Designing a nanobody against a SUKH-4 immunity protein

The starting design is a nanobody, a single antibody domain with three binding loops (CDR1, CDR2 and CDR3), and it has no dependable position on its target, a SUKH-4 immunity protein from Streptomyces. Every structure and outcome here is a computational prediction, and none comes from an assay.

Target sequence: MIAPVTAELLRGVFPAEQIARTPLDRQSAILGHTASRAFLADIGIPVAEGVLFEIRDDLADGLTPLLSHRPAADFSEYEGAPADFGHWIHLGKAVYSDIALDGTTGIVYDINDEVRAIQPMHTDLSSMVYGMWLLEKRRADYAPQGLNEMLPVEETERIADEIQAELSGIDPLPFAGPGWWEGVVADIAGGMW

Starting nanobody: QVQLQESGGGLVQPGGSLRLSCAASGDISSFKAVGWYRQSPGKQRELVATIRSDGATQHVYSVKGRFTISRENAKNAWYLQMNSLKPEDTGVYYCHAKRDMWESSWGQGTQVTVSS

Predicted structure:
């Protein structure tokens, strides 16, 4: 796992009841990636309301194959679609995209119906969860409550740059090209959060 | 829920100008930010420019000096003046309004085509 995510780190920003774990005995054989299996069992994924990542609320019950969520034919004209979705796991949604885990490689993918493209989003689950933690940790900085708490544009630009620099320092995939994270930090910089 | 409607798109030659308008069905004075996004064929929707309730503006680097966003709260409208248009500016332009972290509204989009 590429990112330094621990249960203690997550409890700093997410209530423990909002972190979903999938016990090893409930994990499907479609997930063969050993480190991802351990991460889901020991650390888990935040399922908190009001975050950009709308992770499946049934993770504690088991893993949902992507093909149980959507048929492979849906992706026949998608840029970057793999030849075989047989080991892919649906994790949830993130704004414009379905989020899926490749159960063989442990890579997390962005499935974007708006542009009909599938592309790597995170090297592994630890990187994805680190990104979720980072957005929540910084939420008061980029999305203060009420209009009377607006930040100067220079400050929202600085905060966006800091988020991008921190995540890019851990995982090169989120910002390797045009993608979901590029859109998120652009919205933060523009005060559209 | 505020409804948004874009207008002013069209076909224009490189170097030309267009002015996009977004009309909102309700009061926009309480919105933190309003703005414009665009989507080119085969690419995801990207932010172009924002204007905040305090009047501050931001434009993405590729349009700085060419595009200008403005806002008329009294008319529940905002605008994108697009000058020195390039073929790479071609796309569907959407207006977007953000009331707070959890609530936002999108327009249906207006096509802008820059070609000779």
């Amino acid at each position: 796992m590429i990112a330094p995510v621990t249960a203690e780190l997550l409890r700093g920003v997410f209530p423990a009841e909002q972190i979903a774990r999938t016990p090893l005995d409930r994990q499907s054989a479609i997930l063969g990636h050993t480190a991802s299996r351990a991460f889901l069992a020991d650390i888990g994924i935040p399922v908190a309301e009001g975050v950009l990542f709308e992770i499946r609320d049934d993770l504690a019950d088991g893993l949902t194959p992507l093909l149980s969520h959507r048929p492979a034919a849906d992706f026949s004209e998608y840029e970057g679609a793999p030849a075989d979705f047989g080991h892919w796991i649906h994790l949830g949604k993130a704004v414009y995209s379905d989020i899926a885990l490749d159960g063989t490689t442990g890579i997390v993918y962005d499935i974007n119906d708006e542009v009909r493209a599938i592309q790597p989003m995170h090297t592994d689950l630890s990187s994805m969860v680190y990104g979720m933690w980072l957005l929540e940790k910084r939420r008061a900085d980029y999305a203060p409550q009420g209009l009377n708490e607006m930040l100067p544009v220079e400050e929202t630009e600085r905060i966006a740059d800091e988020i991008q620099a921190e995540l890019s320092g851990i995982d090169p995939l989120p910002f390797a090209g045009p993608g979901w994270w590029e859109g998120v930090v652009a919205d933060i910089a523009g005060g559209m959060w | 829920q505020v409804q948004l409607q874009e207008s002013g798109g069209g076909l224009v030659q490189p170097g030309g100008s267009l002015r996009l308008s977004c009309a909102a069905s309700g009061d926009i004075s309480s919105f933190k930010a309003v703005g414009w996004y665009r989507q080119s064929p085969g690419k995801q929707r990207e932010l172009v420019a924002t204007i905040r309730s305090d009047g501050a503006t931001q434009h993405v680097y590729s349009v700085k000096g060419r595009f200008t966003i403005s806002r008329e709260n009294a008319k529940n409208a905002w605008y994108l003046q697009m000058n020195s248009l390039k073929p790479e500016d071609t796309g569907v332009y959407y207006c977007h309004a953000k009331r707070d972290m959890w609530e936002s509204s999108w327009g249906q989009g207006t096509q802008v085509t820059v070609s000779s």

Residues are numbered sequentially along each chain, without an antibody numbering scheme. Each design edits the binder of the incumbent, meaning the best design so far, and is compared with it.

1. What happens with Phe31Trp/Arg52Trp, which puts large aromatic rings in CDR1 and CDR2, where neither old residue has a known partner? The pair is expected to hurt. The binder still finds no reliable placement, so there are no contacts to explain the loss, and the start remains the incumbent.

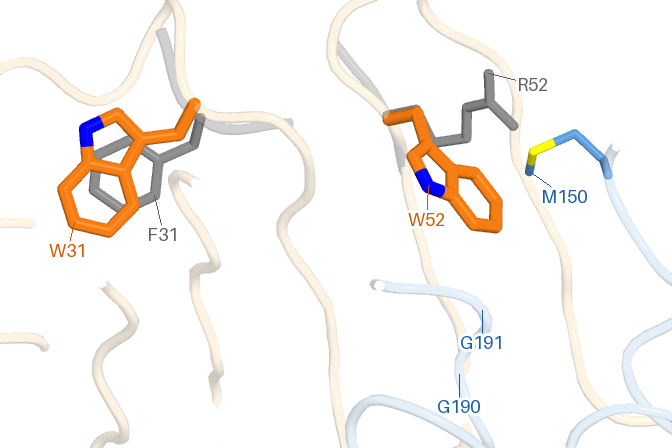
Phe31Trp/Arg52Trp near target Met150, Gly190 and Gly191, with the old binder laid onto the new pose, old side chains gray, new ones orange and target residues blue. In every panel, a dashed line is a polar contact in that particular model; the text follows the consensus of the predictions, so the two can differ.

2. How does Thr50Trp/Lys98Leu fare, replacing two polar residues of unknown contacts in CDR2 and CDR3 with hydrophobic ones? By the model, this design is less likely to bind. The extra nonpolar surface brings no settled pose, and both edits are dropped.

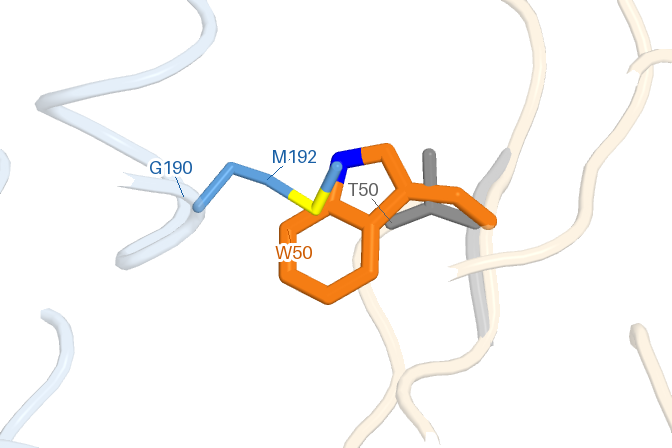
Thr50Trp near target Gly190 and Met192, with the old binder laid onto the new pose.

3. What about Thr50Asp/Arg52Lys/Asp54Thr, which rearranges the charges of CDR2 at three positions with no established partners? These edits are expected to hurt. The placement stays uncertain, leaving no structural explanation, and the incumbent stands.

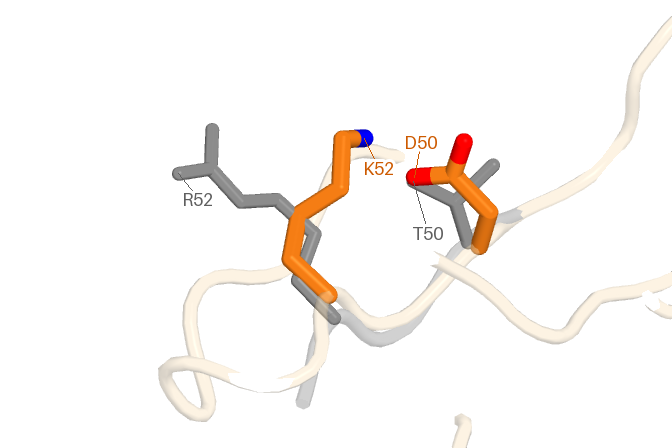
Thr50Asp/Arg52Lys, with the old binder laid onto the new pose and no target residue near enough to draw.

4. What does Ser104Gly do, removing a small CDR3 side chain with no known contact? It is expected to help, and this design becomes the incumbent. The binder now takes a definite position, although Gly104 makes no consistent contact with the target. Glycine allows backbone angles that other residues disfavor, so it may let CDR3 adopt a more suitable shape.

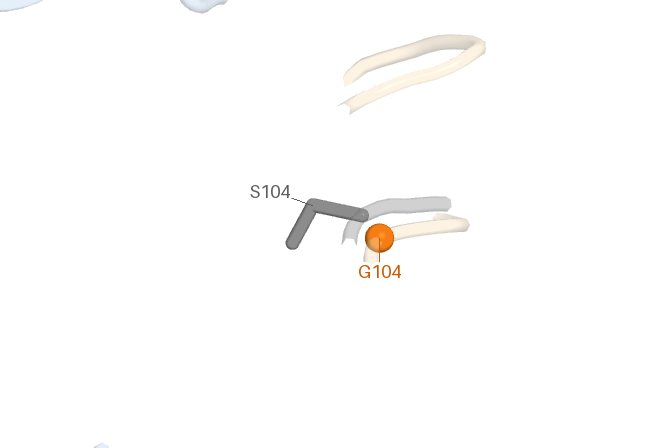
Ser104Gly, with no target residue near enough to draw.

5. Binder Phe31 grazes target Leu147, Thr50 lies against Gly190 and Met192 and hydrogen-bonds to the Gly190 backbone, and Arg52 rests on Met150 and Val153 while bonding to the Leu151 backbone. What follows from Phe31Tyr/Thr50Asn/Arg52Lys? The design is far less likely to bind, by the model, and is discarded. The definite pose is gone. Asparagine lacks threonine's methyl group and lysine lacks arginine's broad hydrogen-bonding head, so either could be responsible, though Tyr31 cannot be excluded.

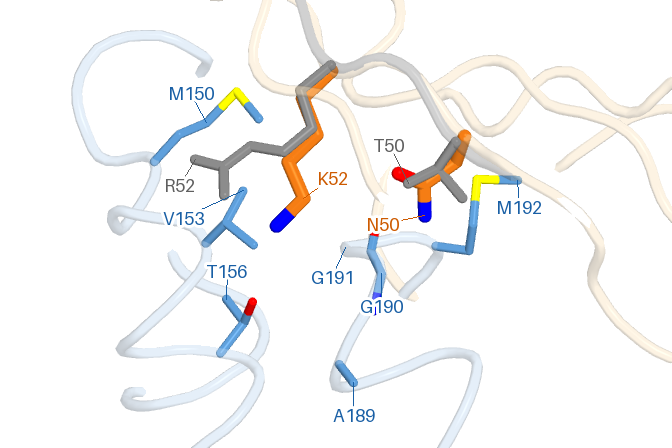
Thr50Asn/Arg52Lys laid onto the earlier pose, near target Met150, Val153, Gly190 and Met192.

6. Binder Lys32 bonds to the backbone of target Pro144 and lies along Leu147 and Met150, Val34 brushes Met192, and Gln58 touches Val153 and Gly190 while bonding to Glu157. Where does Lys32Asn/Val34Met/Gln58Asn lead? It is expected to help, and all three edits carry forward. Asn32 only skims Met150 and Trp193, Met34 still brushes Met192, and Asn58 keeps its packing without the hydrogen bond. The edited residues thus explain little. The gain may come from the binder's framework, where Tyr37 and Leu47 now settle against target Met192, with Leu47 leaving Ala186.

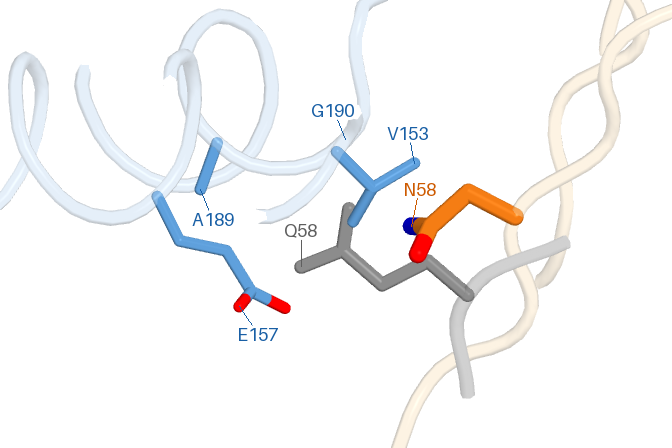
Gln58Asn beside target Val153, Glu157, Ala189 and Gly190.

7. What of Gly35Lys/Asn58Ser, given that binder Gly35 lightly touches target Met192 and Asn58 sits against Val153 and Gly190? The pair is expected to hurt badly and is set aside. No reliable pose survives. A long, charged lysine may not fit where glycine approaches the hydrophobic methionine, and serine offers less surface for packing.

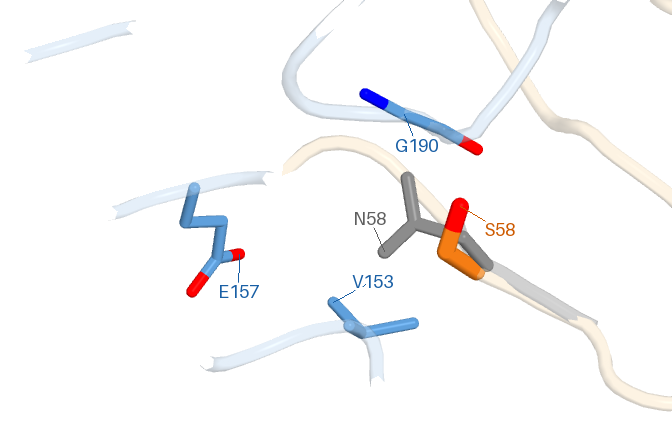
Asn58Ser laid onto the earlier pose, near target Val153, Glu157 and Gly190.

8. Binder Gly35, Ser53 and Asp100 just reach target Met192, Met150 and Trp193, respectively. What comes of enlarging them with Gly35His/Ser53Phe/Asp100Met? By the model, binding becomes much less likely, so the incumbent stays. The binder again loses its placement. Both designs that give position 35 a side chain behave this way, which suggests there is little room there, although each carries other edits too.

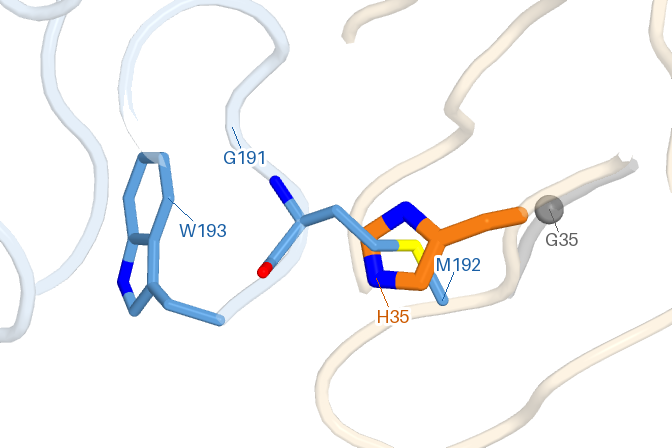
Gly35His laid onto the earlier pose, near target Gly191, Met192 and Trp193.

9. How does Ser30Glu/Asp54Asn/Asn58Arg compare, when binder Ser30 has no lasting contact, Asp54 leans on target Met150, and Asn58 meets Val153 and Gly190? The combination is expected to hurt greatly, and it is not kept. Three charges change at once and the pose becomes uncertain, so the loss cannot be assigned to any one edit.

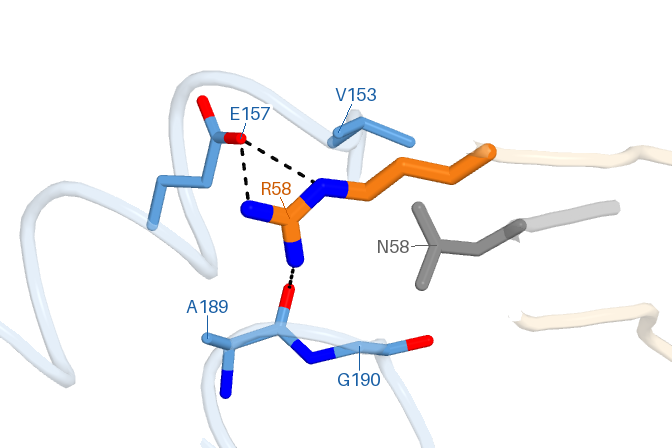
Asn58Arg near target Val153, Glu157, Ala189 and Gly190.

10. What is the effect of Thr57Ser/Asp100Tyr, at two binder residues that only graze target Val153 and Trp193, respectively? This design is less likely to bind, by the model, and the incumbent holds. Ser57 keeps its faint contact, but Tyr100 finds no steady partner, and binder Leu47 comes away from target Met192. That lost packing may be the cost, with nothing gained from the new ring.

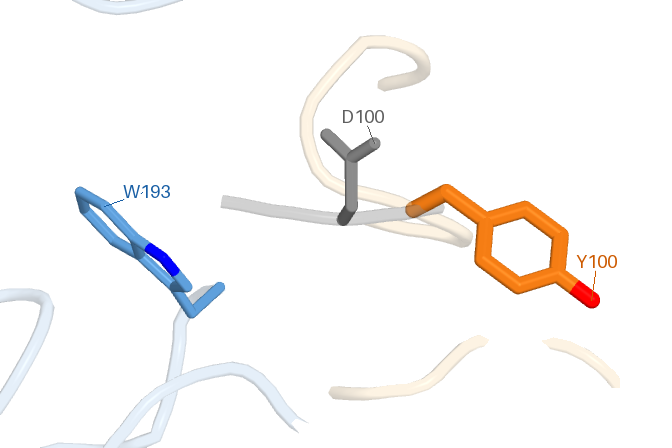
Asp100Tyr near target Trp193.

11. Binder Thr50 bonds to the backbone of target Gly190 and presses on Met192, while Met101 lies against Tyr142 and Trp193. What does Thr50Val/Met101Phe bring? It is expected to help, giving a new incumbent. Val50 gives up the hydrogen bond but stays on Met192, and binder Asn58 loses touch with Gly190. Phe101 keeps both aromatic partners and adds target Val184, Asp187 and Ile188. Its ring plausibly fills this largely hydrophobic patch better, while valine suits a methionine neighbor, but their shares cannot be separated.

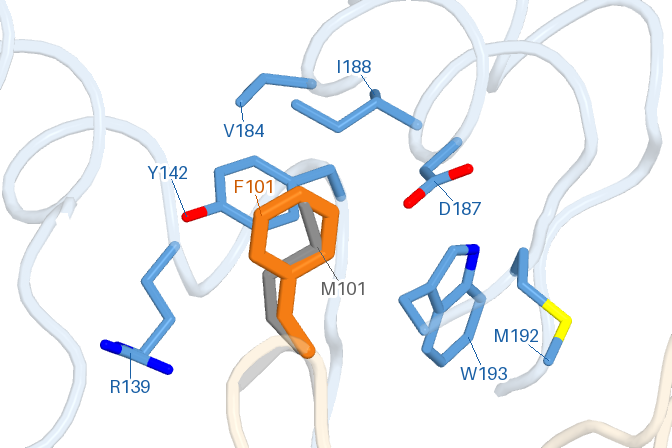
Met101Phe among target Tyr142, Val184, Asp187, Ile188 and Trp193.

12. Binder Asn58 now touches only target Val153, and Glu103 lies near the similarly charged target Glu49. What happens with Asn58Arg/Glu103Lys? The model finds this design more likely to bind, and it takes over as incumbent. Arg58 stretches across Met150, Val153 and Gly190, hydrogen-bonding to Thr156 and the backbones of Leu151 and Ala189. Lys103 turns a repulsion into a salt bridge with Glu49. In CDR2, Val50 also reaches target Met150, Arg52 bonds to the Leu147 backbone, and Asp54 meets Asn148. Both edits plausibly contribute. Arg58 also appears in design 9, so that loss probably reflects the accompanying edits or the earlier background.

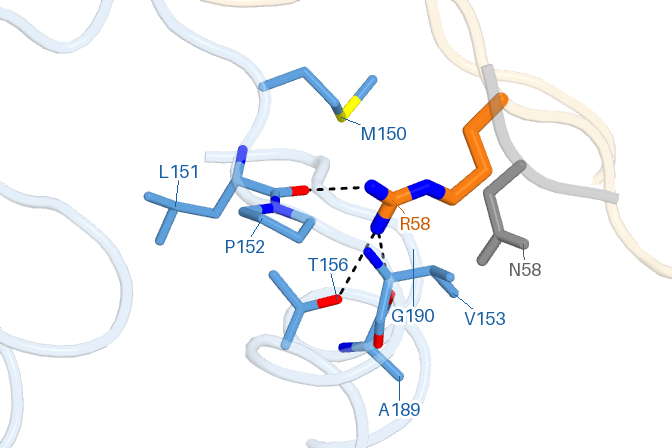
Asn58Arg among target Met150, Leu151, Val153, Thr156, Ala189 and Gly190.

13. What does Arg58Phe do alone, putting a ring in place of the side chain that spans target Met150, Val153 and Gly190 and bonds to Leu151, Thr156 and Ala189? It is expected to hurt severely, so Arg58 stays. Phe58 lies against Val153, Glu157, Ala189 and Gly190 but cannot make those hydrogen bonds. Binder Val50 trades target Met150 for Gly190, and the distant Gln44 lets go of Tyr96 and Asn112. Arg52 picks up the Leu151 backbone, evidently without compensating. This single edit suggests that packing cannot replace arginine's polar network.

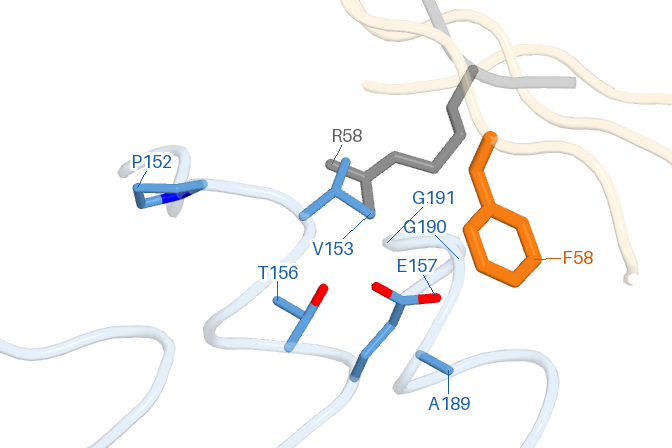
Arg58Phe near target Val153, Thr156, Glu157, Ala189 and Gly190.

14. Binder Ala56 skims target Met150, Arg58 holds that same network, and His96 rests on Met192. How does Ala56Pro/Arg58Lys/His96Arg turn out? By the model it is far less likely to bind, and the incumbent is unchanged. Pro56 grazes Val153, while Lys58 and Arg96 form salt bridges with target Glu157 and Asp187, respectively. Yet the pose shifts, Arg58's hydrogen bonds vanish, and binder Arg52 exchanges its backbone bonds to target Leu147 and Gly191 for one to Leu151. Positive charge alone seems insufficient at position 58, though proline or Arg96 could also drive the shift.

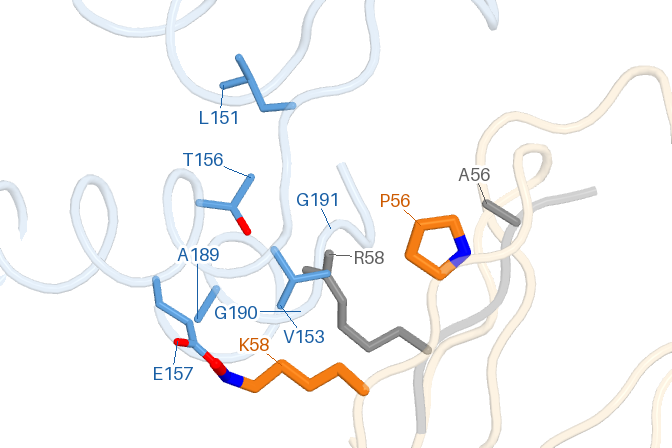
Ala56Pro/Arg58Lys near target Leu151, Val153, Thr156, Glu157 and Gly190.

15. Binder Arg52 bonds to the backbones of target Leu147, Gly191 and Trp193 and lies against Met150 and Trp193, Ser53 bonds to Asn148, and Thr57 brushes Met150. What results from Arg52Tyr/Ser53Arg/Thr57Asp? These edits are expected to hurt and are not adopted. Tyr52 keeps the packing and adds Glu149, but retains only the bond to Gly191. Arg53 has no steady partner, and Asp57 still just brushes Met150. Binder Val50 and Asp54 also lose target Met150 and Asn148, respectively, though Lys98 gains Trp193. The thinner hydrogen bonding of CDR2 is a likely cause.

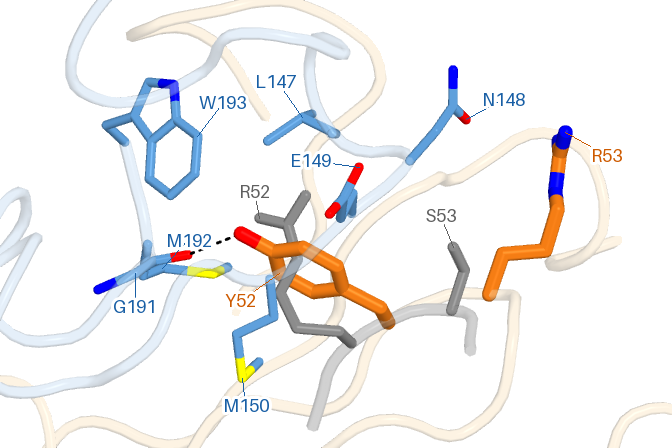
Arg52Tyr/Ser53Arg near target Leu147, Asn148, Glu149, Met150, Gly191 and Trp193.

The best overall is design 12, which carries Lys32Asn/Val34Met/Thr50Val/Gln58Arg/Met101Phe/Glu103Lys/Ser104Gly relative to the start. By the model it is far more likely to bind than the start, and its interface is predicted with confidence.

Final nanobody: QVQLQESGGGLVQPGGSLRLSCAASGDISSFNAMGWYRQSPGKQRELVAVIRSDGATRHVYSVKGRFTISRENAKNAWYLQMNSLKPEDTGVYYCHAKRDFWKGSWGQGTQVTVSS

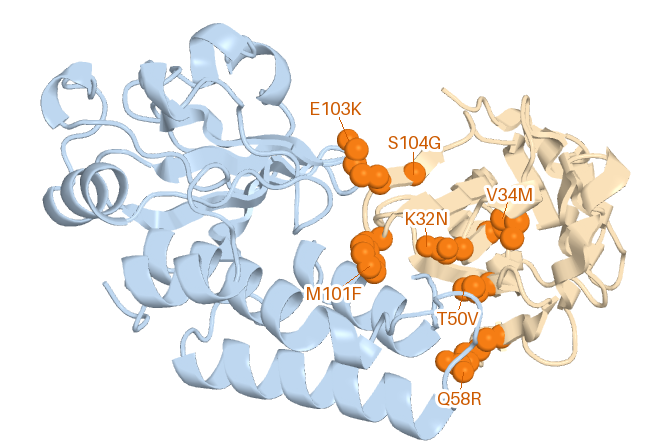
The whole final complex, with the target pale blue, the binder pale orange and side chains that differ from the start as orange spheres.

What, then, does this target want from a binder? The predictions favor a snug, largely nonpolar seat for target Met192, supplied by binder Ala33, Tyr37, Leu47, Val50, His96 and Lys98. They also favor aromatic rings in CDR3, with Phe101 on target Trp193, the one partner it retains in the final structure, and Trp102 on target Gly50, Val51 and Leu135.

The target's exposed backbone, in the Leu147 to Leu151 loop and from Ala189 to Trp193, appears to want side chains that donate several hydrogen bonds. Arginines at binder positions 52 and 58 do this, with the firmest evidence at 58, while the small, polar Ser53 and Asp54 meet target Asn148. Target Glu49, Glu114 and Asp187 pair with binder Lys103, Arg45 and Lys98, respectively, and framework Gln44 and Trp106 extend the interface over target Tyr96 and Val95. Glycine is favored over serine at binder position 104, probably for the loop's shape.

The predictions argue against replacing either CDR2 arginine with lysine or an aromatic ring. More tentatively, since these changes come in combinations, they discourage bulk at binder positions 35, 53 and 100, and an acidic residue at 103 facing target Glu49.